Mutating a nanobody against a transcriptional regulator

The target is a transcriptional regulator, or possibly one domain of it: MNSHIRYKGYEVAPAAQQLPNGLFAANLTIEKTSANHGQAYSFDALDYFFDEEHALAYAFRWGRMWIDNHQ

The starting nanobody, numbered sequentially along its chain, is: QVQLVESGGGVVQPGRSLRLSCAASGFLVAFFNMGWYRQAPGKQRELVASIEVLDGSLYYADSVKGRFTISRDNSKNTMYLQMNSLKPEDTAVYYCAKIVSLGALPDLNVWGQGTQVTVSS

Here is the predicted structure of the unmutated complex.
Amino acid sequence: MNSHIRYKGYEVAPAAQQLPNGLFAANLTIEKTSANHGQAYSFDALDYFFDEEHALAYAFRWGRMWIDNHQ
Amino acid sequence: QVQLVESGGGVVQPGRSLRLSCAASGFLVAFFNMGWYRQAPGKQRELVASIEVLDGSLYYADSVKGRFTISRDNSKNTMYLQMNSLKPEDTAVYYCAKIVSLGALPDLNVWGQGTQVTVSS
């Protein structure tokens, strides 16, 4: 199941990808939900963590920062 | 292709200043943890200064606090290290890095090739 949050007109969808070495990569999809063409941004391996929850939390926080500073 | 290129190293006398630059391509420095490491002859590479992106916090090694300043110019996609009051013990190869896991996983960092700083009288 996805767990994503709406933030300032975007949908923020974090994911944690388990790697062979046991770490979790923080991945993220951000999609603008405008009526015209929705823009989607995909970010792989923003950072790495020892557990899934930290990877997801990091990706959420990162997504909000990106939206706040997106130019 | 993700790439970091350092510049600004050189030979200077004690007490002088240098500014190092780290030009990034393939990613935006504004959105990632970034930092400067150094490696002196016969020593391990050590973190000198870093910027944590999510809370804006800055880190400096005790040996450089008050003398070095890390900064970014996001419009040029470039990170800087201003090094004032240089001492012979600052002599090292300086590397910029895109830092992974707050430095806990240095093999996963993206590294530049380094720039030599030599401080000698």

All structures and binding effects described here are computed predictions, not measurements.

What does F31I+L54E, in the nanobody's CDR1 and CDR2 loops, do? Computed binding goes down sharply. Binder F31 lies against target W62, M65, W66 and N69, and binder L54 against target Y58, R61, W62 and M65. The variant cannot be placed reliably, but a branched side chain and a charge together may suit this largely hydrophobic helix poorly.

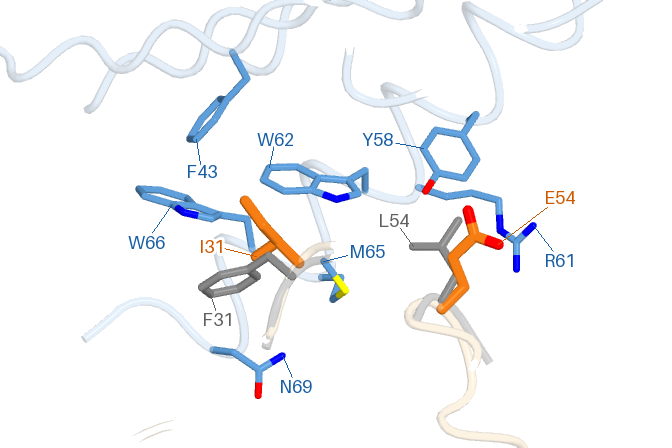
F31I+L54E laid onto the parent pose near target R61, W62, M65 and W66, with old side chains gray, new ones orange and target residues blue. Dashes in these pictures mark polar contacts in a single prediction; the description keeps to bonds found in a majority of the models.

How does F32I+N33Y fare in CDR1? Predicted affinity is far lower. Binder F32 rests on target L46, while binder N33 grazes target D47 and Y58. With no dependable pose for the variant, the cause stays open.

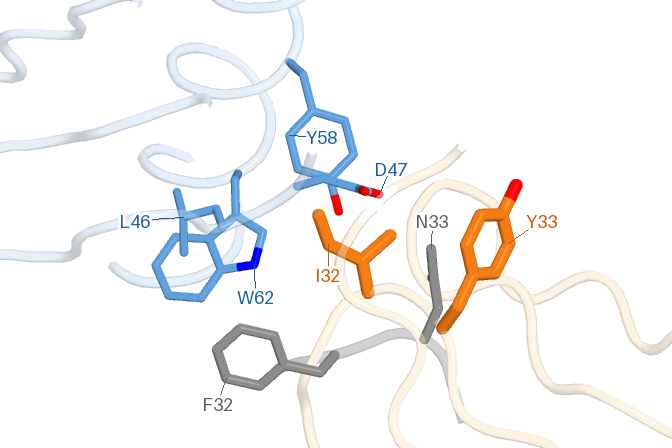
F32I+N33Y laid onto the parent pose near target L46, D47 and Y58.

What about F32L+S101Y, which reaches into CDR3? It is predicted to weaken binding. Binder S101 hydrogen-bonds to the target strand at D47 and Y48. Tyrosine may be too bulky there, though the new pose is uncertain.

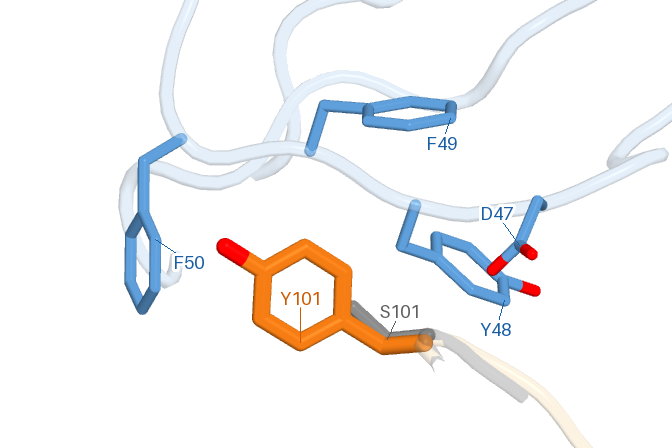
S101Y beside target D47, Y48 and F49.

Is there room for the two tyrosines of N33Y+L105Y? By the model, this variant is much less likely to bind. Binder L105 originally touches target L23, and no trustworthy pose emerges afterward. Both rounds containing N33Y fare badly, but neither isolates it.

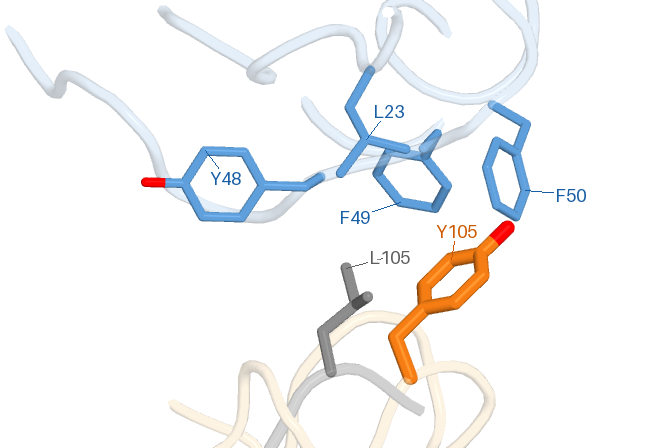
L105Y near target L23, Y48 and F50.

What if the replacements stay hydrophobic, as in F32L+V53I? Computed binding goes down. In the parent sequence, these positions meet target L46 and M65 respectively. The variant's placement is unresolved, but shape may matter as well as greasiness.

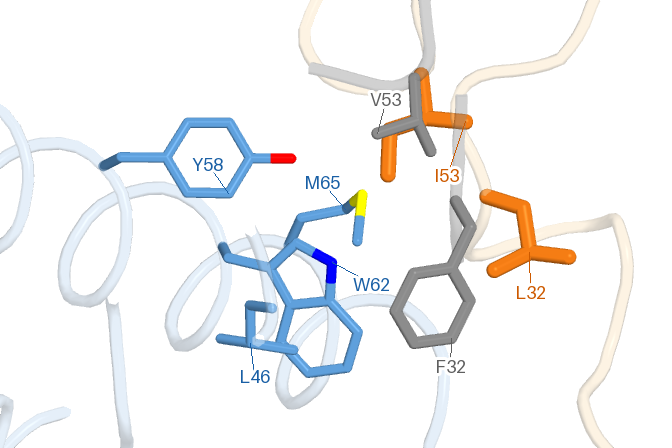
F32L+V53I near target L46, W62 and M65.

And F31R+L108V? The pair is predicted to be very damaging, so the start remains the parent sequence. No reliable pose results. Arginine brings charge toward the target's tryptophans, and valine shortens a CDR3 side chain that leans on target Y48, so either could be responsible.

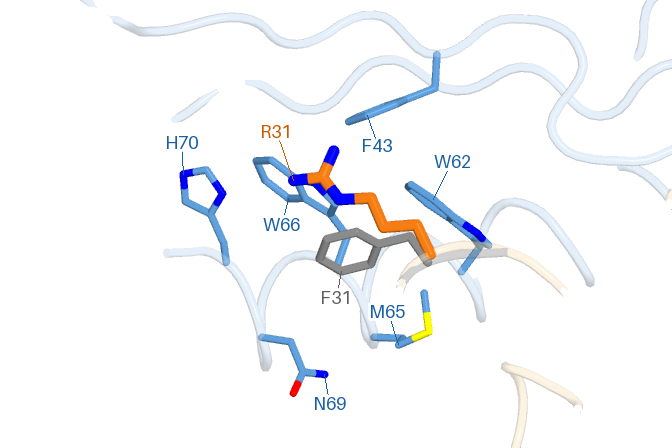
F31R laid onto the parent pose near target W62, M65 and W66.

What happens with two charges in CDR1, L28E+A30R? Predicted affinity is higher, and this becomes the parent sequence. Neither position had a lasting target contact before. Binder R30 now hydrogen-bonds to the backbone of target N69, a plausible benefit of arginine's reach, while binder E28 still has no regular partner.

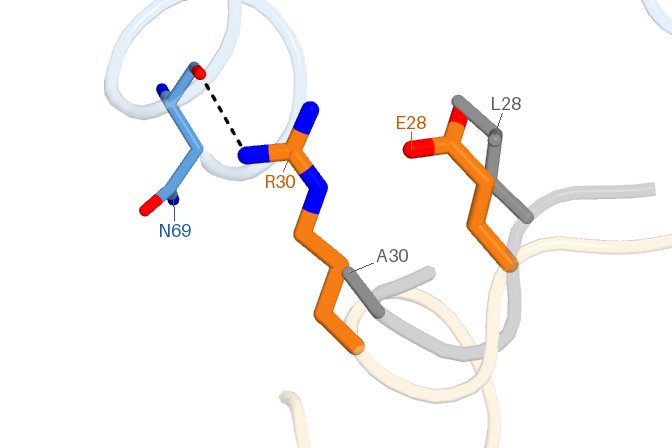
L28E+A30R with target N69.

How does F32V+D55Q compare with that? It is less likely to bind, by the model. Binder F32 now covers target L46 and W62, and the smaller valine keeps hold of neither. Binder position 55 only brushes target R61 either way, so the missing ring is the likelier cause.

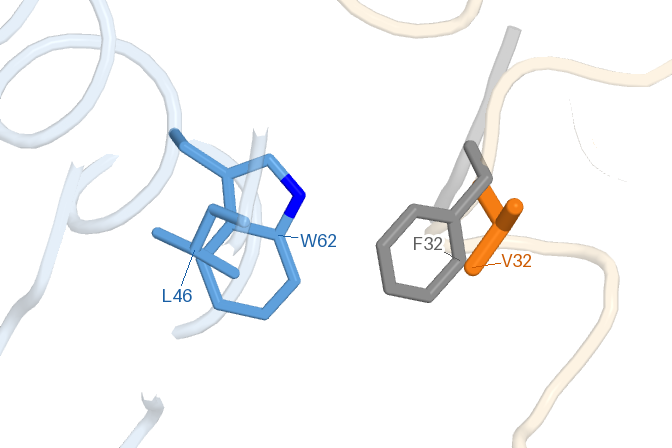
F32V beside target L46 and W62.

What do the polar side chains of F31H+V100N bring? Computed binding goes down. Binder H31 keeps target W62 and M65 but loses W66 and N69. In CDR3, valine's packing against target Y48 gives way to glancing contacts. Both changes seem to sacrifice nonpolar contact.

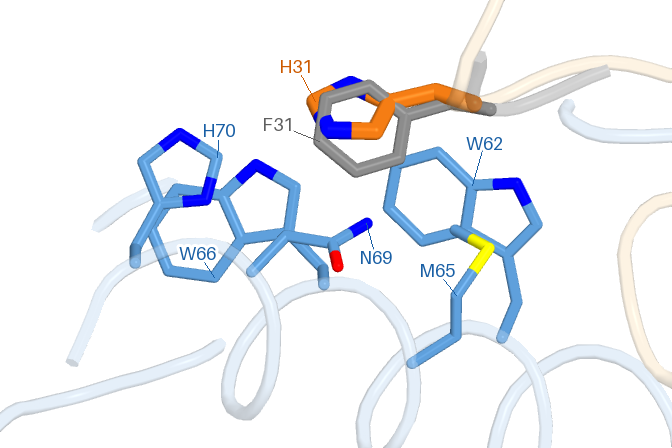
F31H among target W62, M65, W66 and N69.

Which way does F31M+L54D go? It is predicted to strengthen binding, and both mutations are carried forward. The flexible, nonpolar binder M31 retains the backbone hydrogen bond to target W62 and the packing against W62, M65 and W66, though not N69. Binder D54 trades leucine's broad packing for a salt bridge with target R61, and binder E28 gains a hydrogen bond to target H70. The credit cannot be divided among these changes.

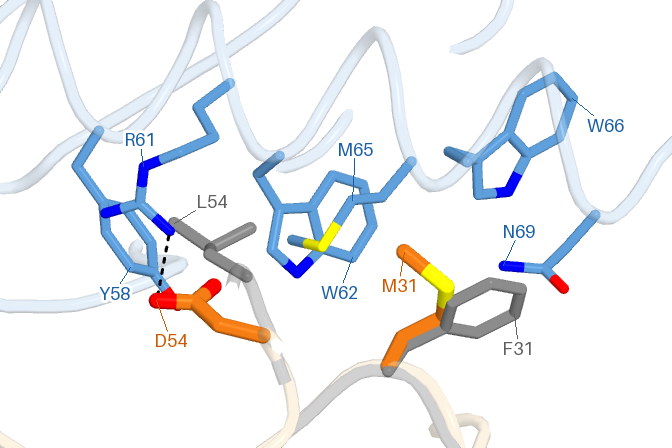
F31M+L54D along target R61, W62, M65 and W66.

What follows from the shorter side chains of E28N+M31V? Predicted affinity is much lower. Asparagine may fall short of target H70, and valine may fail to span target W62, M65 and W66, but the pose is too uncertain to tell.

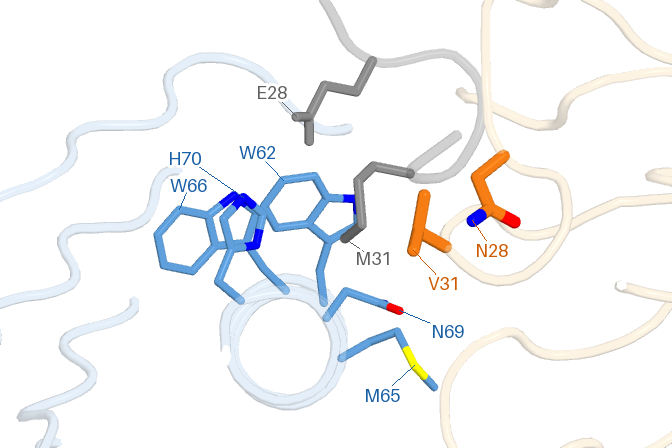
E28N+M31V near target W62, W66 and H70.

How about E28L+L108F? Computed binding goes down steeply, and no credible pose remains. Leucine cannot make glutamate's side-chain hydrogen bond to target H70, and phenylalanine might crowd target Y48 where binder L108 fitted.

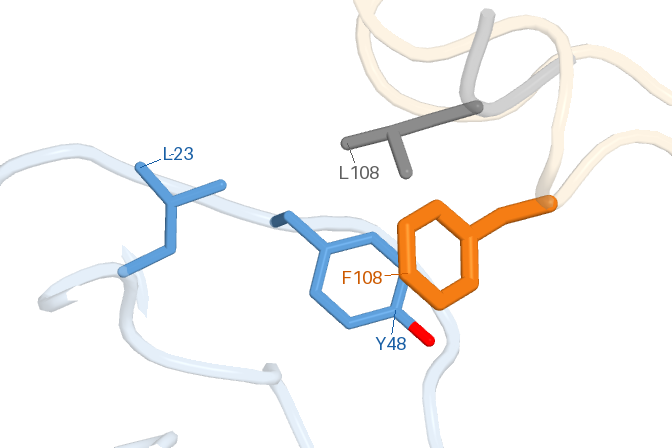
L108F beside target L23 and Y48.

What if E28Q+R30M removes two CDR1 charges? The model makes binding far less likely. Binder Q28 still hydrogen-bonds to target H70, and binder M30 still touches target N69, but the bond to that residue's backbone disappears. That loss, or the altered charges, may explain the drop.

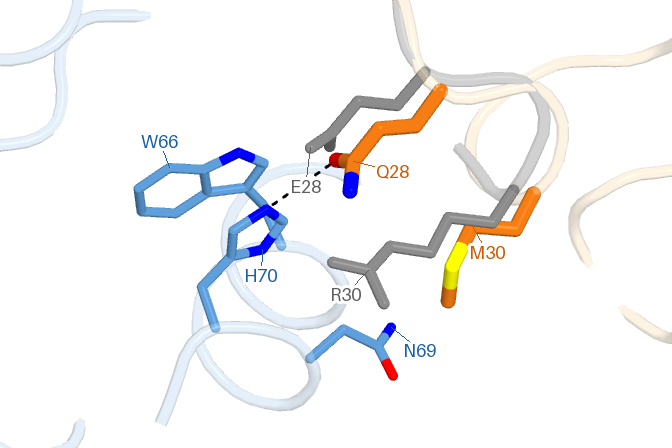
E28Q+R30M near target W66, N69 and H70.

Where does D54F+V100T lead? It is predicted to be advantageous and becomes the parent sequence. Binder F54 gives up the salt bridge to lie across target Y58, R61, W62 and M65, a surface that plausibly suits an aromatic ring. Binder T100, similar in shape to valine, stays against target Y48. Nearby, binder S101 exchanges its bond to the backbone of target Y48 for one to target D47 and settles against target F49, while binder L102 picks up target L23. Either mutation could drive the gain.

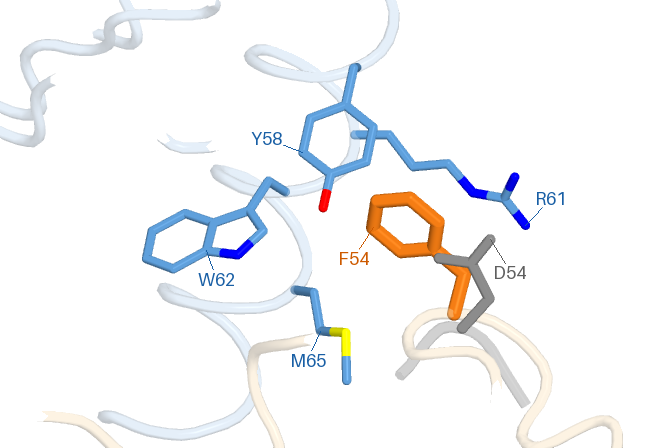
D54F with target Y58, R61, W62 and M65.

Do the small polar residues of E28T+R30S change things? Predicted affinity is lower. Binder T28 loses target H70, and binder S30 loses target N69, merely skimming M65. Polarity without length appears insufficient here.

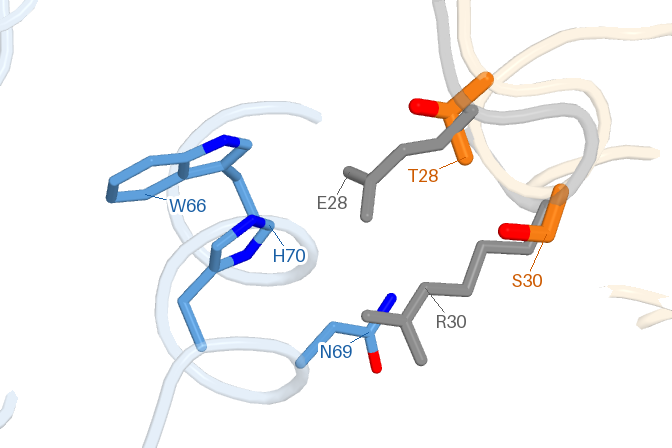
E28T+R30S near target N69 and H70.

What is the effect of E28V+T100K? It is predicted to weaken binding greatly. Binder K100 leaves target Y48 to contact D47 and hydrogen-bond to the target backbone at A45 and L46, and binder L105 gains target L23. Meanwhile, binder V28 and R30 lose target H70 and N69 respectively. The new contacts apparently cannot repay those losses.

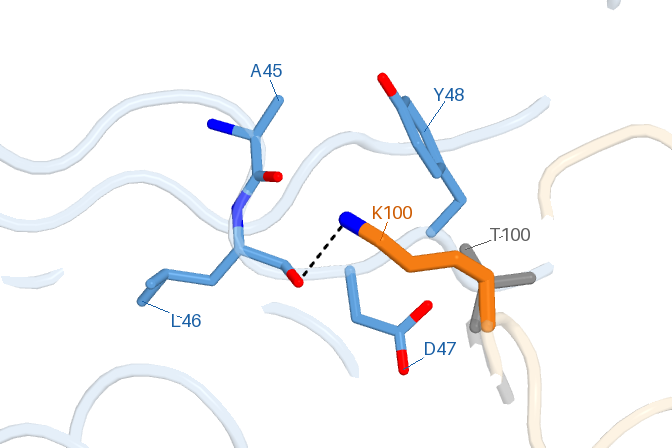
T100K beside target A45, L46, D47 and Y48.

How do the rings of M31Y+S101H fare? Computed binding goes down. Binder Y31 adds contact with target N69 and H70, including a hydrogen bond to H70, but binder E28 loses its own. Binder R30 bonds to the side chain of target N69 instead of its backbone, and binder H101 lacks serine's side-chain bond to target D47. The extra contact may come at the cost of better-placed bonds.

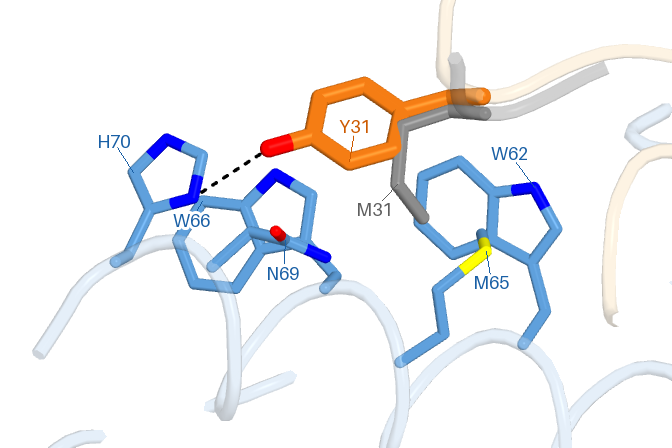
M31Y among target W62, W66, N69 and H70.

And with a different partner, in V29I+M31Y? This pair is predicted to be damaging. Binder position 29 has no persistent target contact before or after. Binder Y31 again reaches target N69, and binder E28 and R30 again lose their bonds to target H70 and the N69 backbone. The repetition suggests that tyrosine disturbs its neighbors, though it is never tested alone.

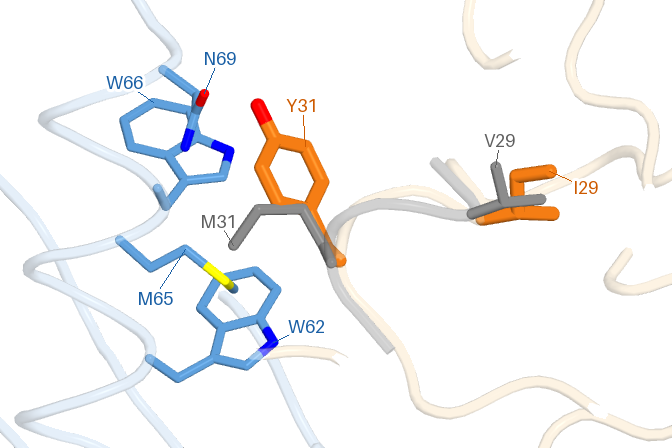
V29I+M31Y near target W62, M65, W66 and N69.

The best design overall carries L28E+A30R+F31M+L54F+V100T, with a confidently modelled interface and far higher predicted affinity than the start: QVQLVESGGGVVQPGRSLRLSCAASGFEVRMFNMGWYRQAPGKQRELVASIEVFDGSLYYADSVKGRFTISRDNSKNTMYLQMNSLKPEDTAVYYCAKITSLGALPDLNVWGQGTQVTVSS

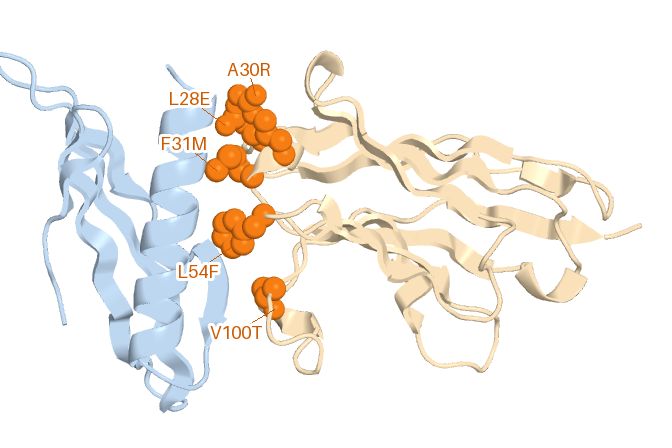
The whole final complex, with the target pale blue, the binder pale orange and side chains that differ from the start as orange spheres.

So what does this target want? Along its helix, from Y58 to W66, the predictions favor nonpolar cover from the binder: flexible M31, aromatic F32 and F54, and compact V53. Aspartate at binder position 54 can also be accommodated, paired with target R61. At the helix's end, they favor the long, charged binder E28 and R30, which reach target H70 and the N69 backbone. Around the target strand, they favor small binder residues, T100 against target Y48 and S101 bonded to target D47. Binder L102 and L108 add cover on target Y48, with the former extending to target L23, F49 and F50.

Because mutations come in pairs, the cautions are inferences. The predictions disfavor binders with shorter or uncharged residues at 28 and 30, beta-branched or polar ones at 31, no ring at 32, asparagine or lysine at 100, or a ring at 101.